Variants of a nanobody designed against a copper-binding protein

The target is a copper-binding protein from Betaproteobacteria.

Target sequence: MDHSKMDHVKPETSQTIPSMSDGEVRRVDLETGKITIRHGYIKHLDMPSMTMVFTAKEKGLLTDVKPGDKVKFMVVDEAGKMVVTAITPAQ

Starting nanobody, numbered sequentially along the chain: QLQLVESGGGLVQAGGSMRLSCAASGSLEGHLTGWHRQAPGKQRELVAAIFLDDTSYDDSVKGRFTISRDNTKNTVYLQMNSLKVEDTAVYYCARWSWSGGIFTRYWGQGTQVTVSS

All structures and outcomes described here are computed predictions, not laboratory measurements.

The first mutant puts lysine in place of the nanobody's Ser56, a CDR2 residue that touches target Pro48 and Met50 and hydrogen-bonds to the backbone of target Ser49. Predicted binding is greatly reduced, and no reliable pose emerges. A positive charge may be unwelcome beside these nonpolar residues.

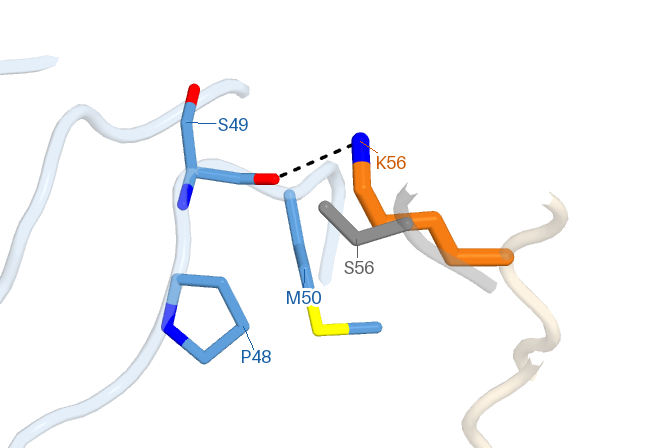
Lysine (orange) in place of Ser56 (gray), with target Pro48, Ser49 and Met50 in blue. The close-ups each come from a single predicted structure, whose polar contacts are dashed; the text follows the consensus of the predictions, so the two can differ.

With the starting design still the current lead, arginine goes in place of Thr104, which rests against target Pro11 from CDR3. This mutant ranks lower. It cannot be placed with confidence, so crowding by the long, charged side chain is only a guess.

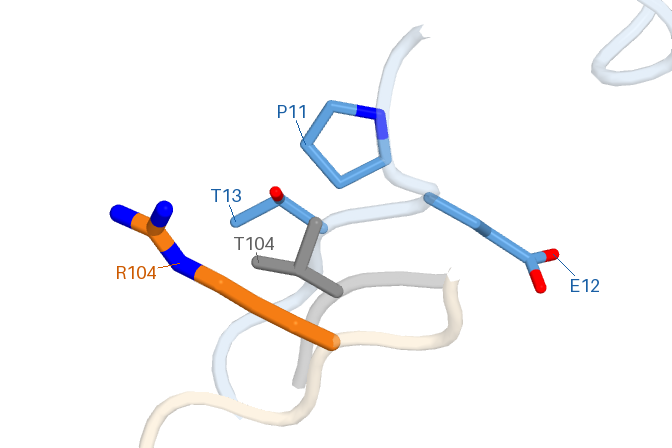
Arginine in place of Thr104, with target Pro11, Glu12 and Thr13.

Next comes threonine in place of Arg105. This CDR3 arginine lies against target Glu12, pairs backbones with it, and forms salt bridges to both Glu12 and target Asp46. Predicted binding is sharply reduced, and the pose is uncertain. The lost charge pairing may matter in this design, or threonine may simply suit the site poorly.

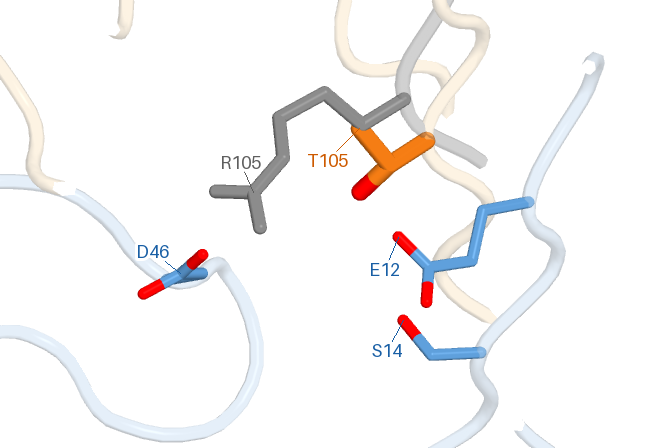
Threonine in place of Arg105, with target Glu12, Ser14 and Asp46.

In CDR1, phenylalanine goes in place of Leu32, which contacts target Met47 and Met50. The mutant is a much poorer predicted binder, with no dependable pose. Both side chains are hydrophobic, so the ring's size or shape is the likely difficulty.

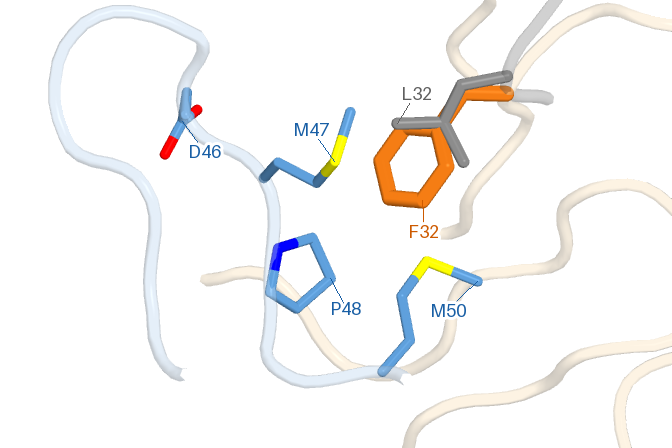
Phenylalanine in place of Leu32, with target Met47, Pro48 and Met50.

Valine in place of Phe51 alters a CDR2 residue nestled against target Met50, Met52 and Met82. It ranks far lower, and its placement is unresolved. Methionines pack well around aromatic rings, and valine is probably too short to reach across this cluster.

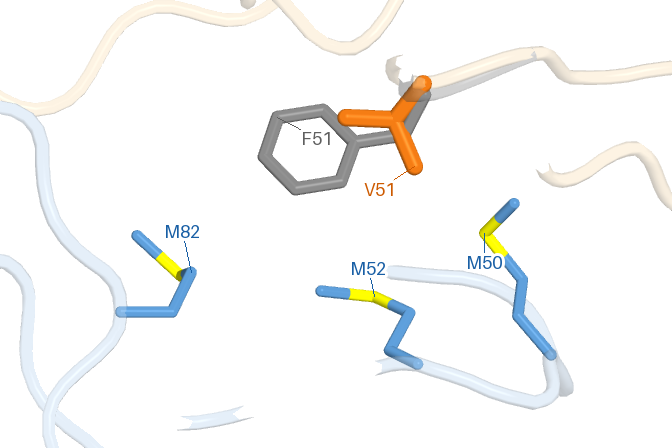
Valine in place of Phe51, overlaid on the earlier design's pose, with target Met50, Met52 and Met82.

Another mutant has valine in place of Phe103, a CDR3 residue that pairs backbones with target Ser14 and touches target Leu45 and Asp46. Predicted binding is improved, and this becomes the current lead. Valine keeps the backbone bond and the Leu45 contact, and meets target Thr16 instead of Asp46. Its beta-branched shape favors extended strands, which may steady the pairing.

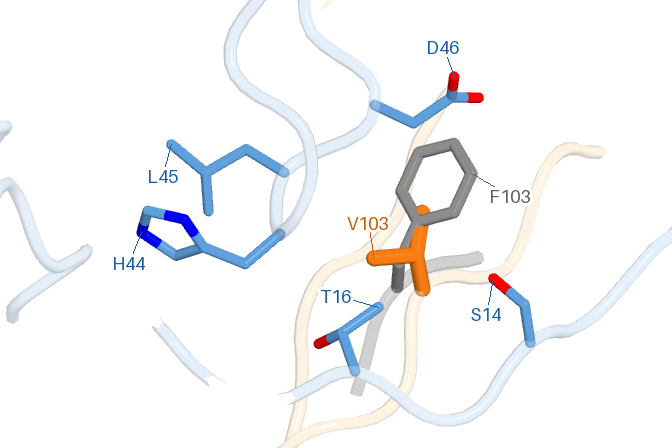
Valine in place of Phe103, with target Ser14, Thr16, Leu45 and Asp46.

Two CDR3 changes come together: threonine in place of Trp96 and asparagine in place of Gly101. The tryptophan contacts and hydrogen-bonds to target Asp46, while the glycine's backbone bonds to target Thr16. The pair is predicted to boost binding, and both are carried forward. Thr96 only grazes target Leu45, Asn101 keeps the Thr16 bonds and reaches target Pro18, and nanobody Leu32 gains contact with target Pro48. The added packing may help, but neither change can be credited alone.

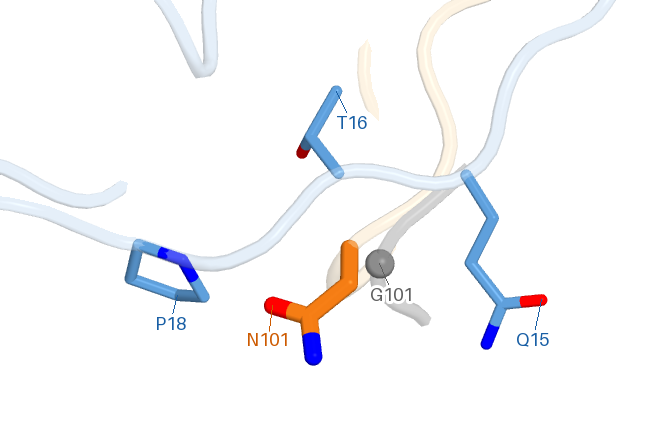
Asparagine in place of Gly101, with target Gln15, Thr16 and Pro18.

Valine then goes in place of Leu32, which now touches target Met47 and Pro48. This mutant ranks lower than the current lead. Valine keeps both partners. Elsewhere, nanobody Phe51 gains target Met50 and Thr96 gains target Asp46, while Asn101 loses target Pro18. These mixed shifts do not clearly explain the drop.

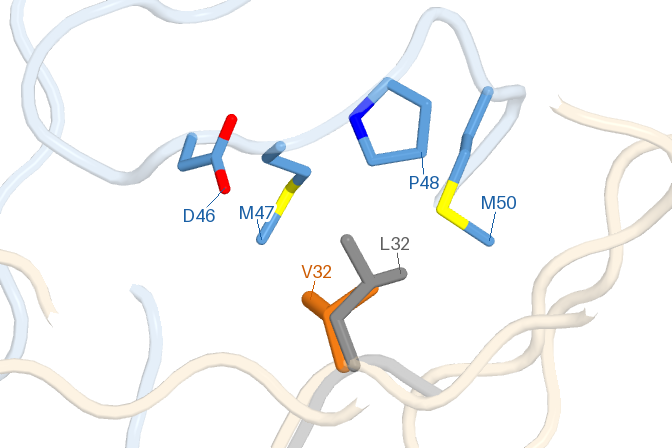
Valine in place of Leu32, with target Met47, Pro48 and Met50.

Glutamine in place of Val103 changes the residue that bonds to target Ser14 and leans on target Leu45. It is predicted to diminish binding greatly. The Ser14 bond survives, but a hydrogen bond to Leu45's backbone replaces the packing, and nanobody Asn101 loses target Pro18. Contacts gained elsewhere do not compensate, suggesting that this position needs a nonpolar side chain.

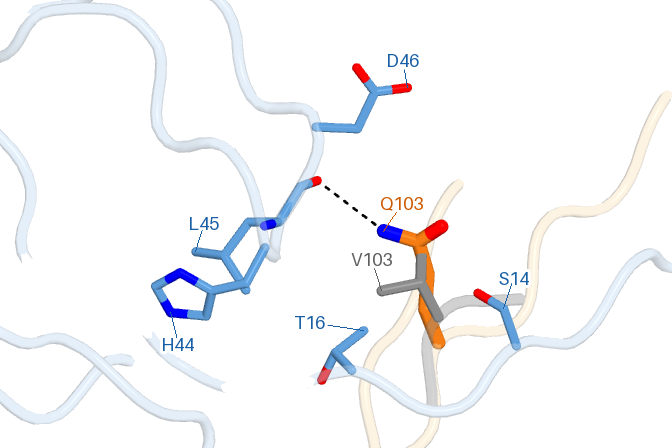
Glutamine in place of Val103, with target Ser14, Thr16 and Leu45.

Back in CDR2, alanine goes in place of Asp54, which touches target Met52 in the current lead. The mutant is a better predicted binder and takes over as the current lead. Alanine contacts target Met50 as well as Met52. Nanobody Phe51 gains target Met50 and Ser56 gains target Pro48, although Leu32 loses target Met47. Removing a charge from beside the methionines probably makes this surface easier to bury.

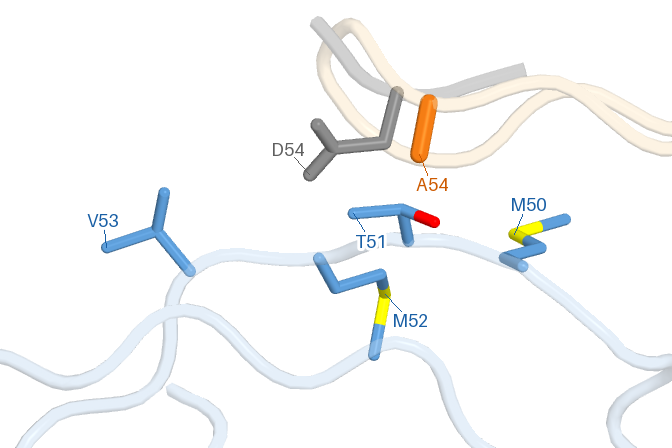
Alanine in place of Asp54, with target Met50, Thr51 and Met52.

Serine in place of Ala54 adds a hydroxyl to the side chain lying against target Met50 and Met52. Predicted binding is essentially unchanged, and alanine stays. Serine keeps Met50 but trades Met52 for a hydrogen bond to the backbone of target Thr51, plausibly an even exchange.

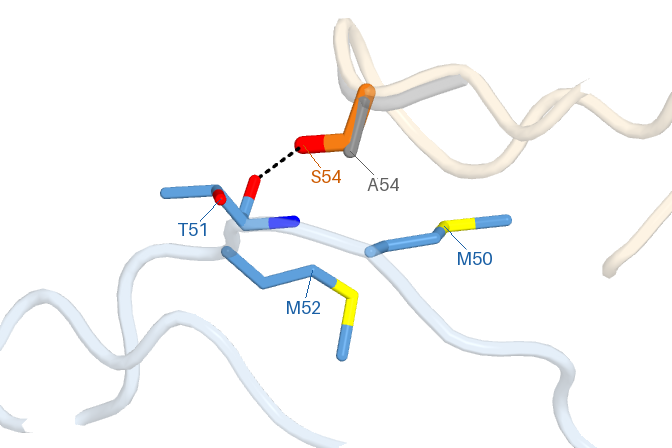
Serine in place of Ala54, with target Met50, Thr51 and Met52.

Tyrosine goes in place of Ser56, which touches target Pro48 and Met50 and bonds to target Ser49. The mutant ranks about level with the current lead and is not kept. Tyrosine preserves the packing without the hydrogen bond. Since a large ring fits, lysine's problem was more likely charge than size, though it was tried in an earlier design.

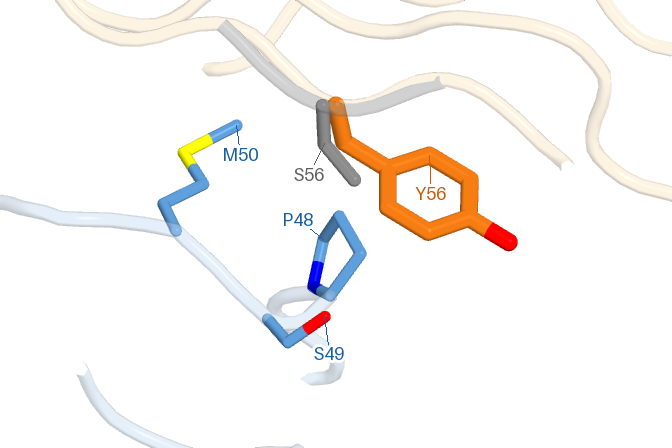
Tyrosine in place of Ser56, with target Pro48, Ser49 and Met50.

The next mutant combines alanine in place of Leu32 with phenylalanine in place of Trp98. The leucine touches target Pro48. The CDR3 tryptophan sits among target Leu45, Met47, Asp77 and Met82 and hydrogen-bonds to Leu45's backbone. Predicted binding is reduced. Ala32 makes no lasting contact, Phe98 keeps the packing but lacks the hydrogen bond, and nearby CDR3 contacts rearrange. Either change, or both, could be responsible.

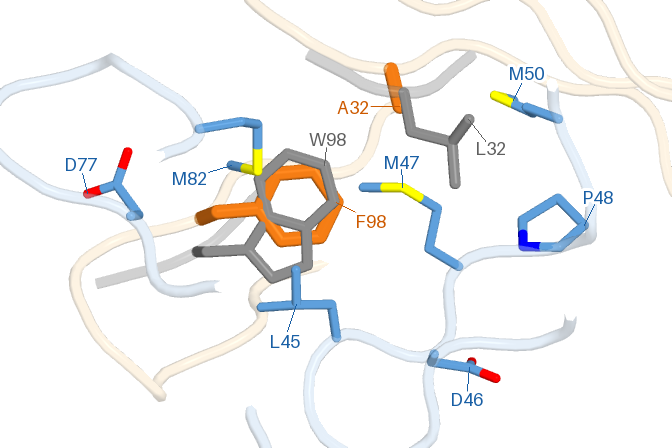
Phenylalanine in place of Trp98 and alanine in place of Leu32, with target Leu45, Met47, Pro48, Asp77 and Met82.

Threonine in place of Ser56 adds a methyl group to the residue facing target Pro48, Ser49 and Met50. The ranking is about the same, so serine remains. Threonine reproduces serine's packing and hydrogen bond, and the methyl apparently adds little.

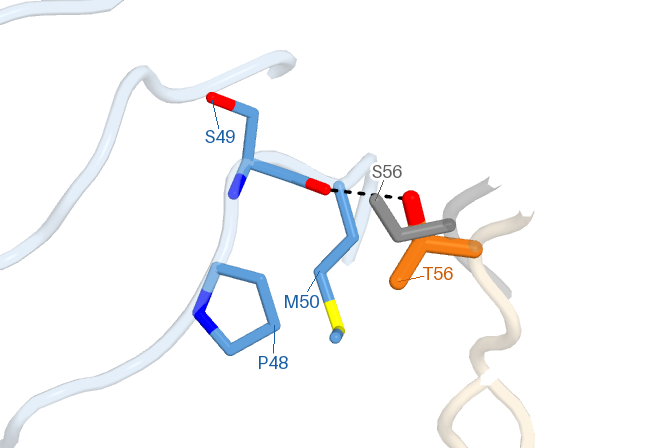
Threonine in place of Ser56, with target Pro48, Ser49 and Met50.

Isoleucine goes in place of Arg105, which now pairs backbones with target Glu12 and has a salt bridge only to target Asp46. Predicted binding is roughly unchanged, and the current lead stands. The backbone bond persists without the salt bridge, so the charge seems dispensable here. Threonine's earlier result may reflect its smaller, polar side chain or a starting design more reliant on arginine.

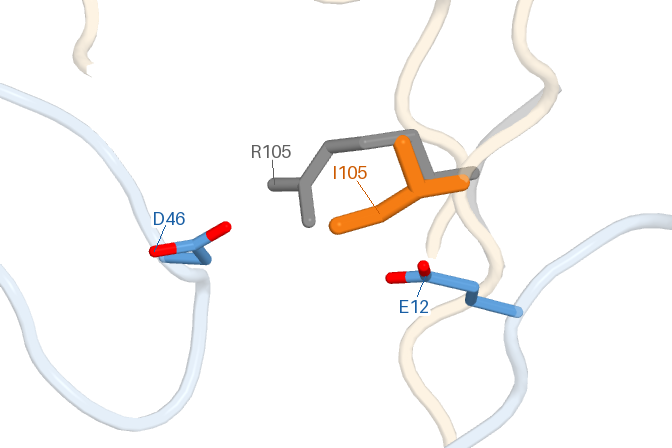
Isoleucine in place of Arg105, with target Glu12 and Asp46.

Leucine in place of Phi51 is paired with arginine in place of Tyr106. The phenylalanine contacts target Met47, Met50, Met52 and Met82, and the CDR3 tyrosine rests on target Pro11. The mutant is a comparable predicted binder, and neither change is kept. Leu51 retains all but Met82, Arg106 still touches Pro11, and nanobody Leu32 gains target Met50. Leucine may have the reach that valine lacked, although its effect is not isolated.

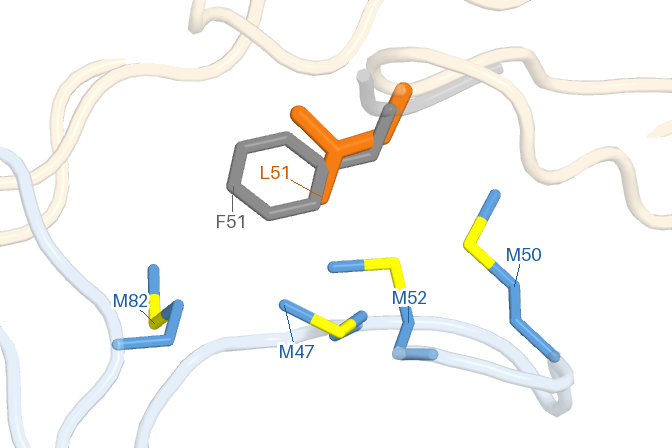
Leucine in place of Phi51, with target Met47, Met50, Met52 and Met82.

The best design overall carries Ala54, Thr96, Asn101 and Val103. It ranks far higher than the start, and its interface is confidently predicted.

Final sequence: QLQLVESGGGLVQAGGSMRLSCAASGSLEGHLTGWHRQAPGKQRELVAAIFLDATSYDDSVKGRFTISRDNTKNTVYLQMNSLKVEDTAVYYCARTSWSGNIVTRYWGQGTQVTVSS

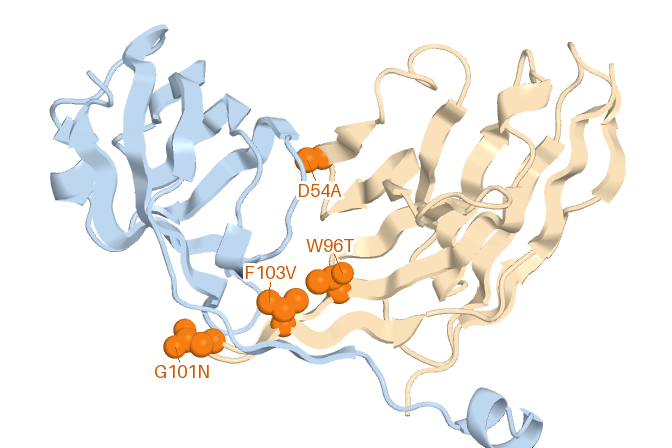
The whole final complex, with the target pale blue, the nanobody pale orange and side chains that differ from the start as orange spheres.

The predictions favor a binder that engages two parts of this target. Along one, the backbones of CDR3 positions 101, 103 and 105 pair with target Thr16, Ser14 and Glu12, respectively. Position 103 does best with compact, nonpolar valine against target Leu45. Asn101 and Thr96 are favored as a pair, and position 105 accepts arginine or isoleucine in the best design.

The other part is the target's methionine-rich surface. Here the predictions favor a sizeable hydrophobic residue at binder position 51, a small uncharged one at 54 and a neutral one at 56. Leucine is the best residue tried at 32, and Trp98 is worth keeping for its broad packing and hydrogen bond, though it is never changed alone.

The changes to avoid, going by these predictions, are aspartate at 54, lysine at 56, valine at 51, phenylalanine or valine at 32, glutamine at 103, arginine at 104 and threonine at 105.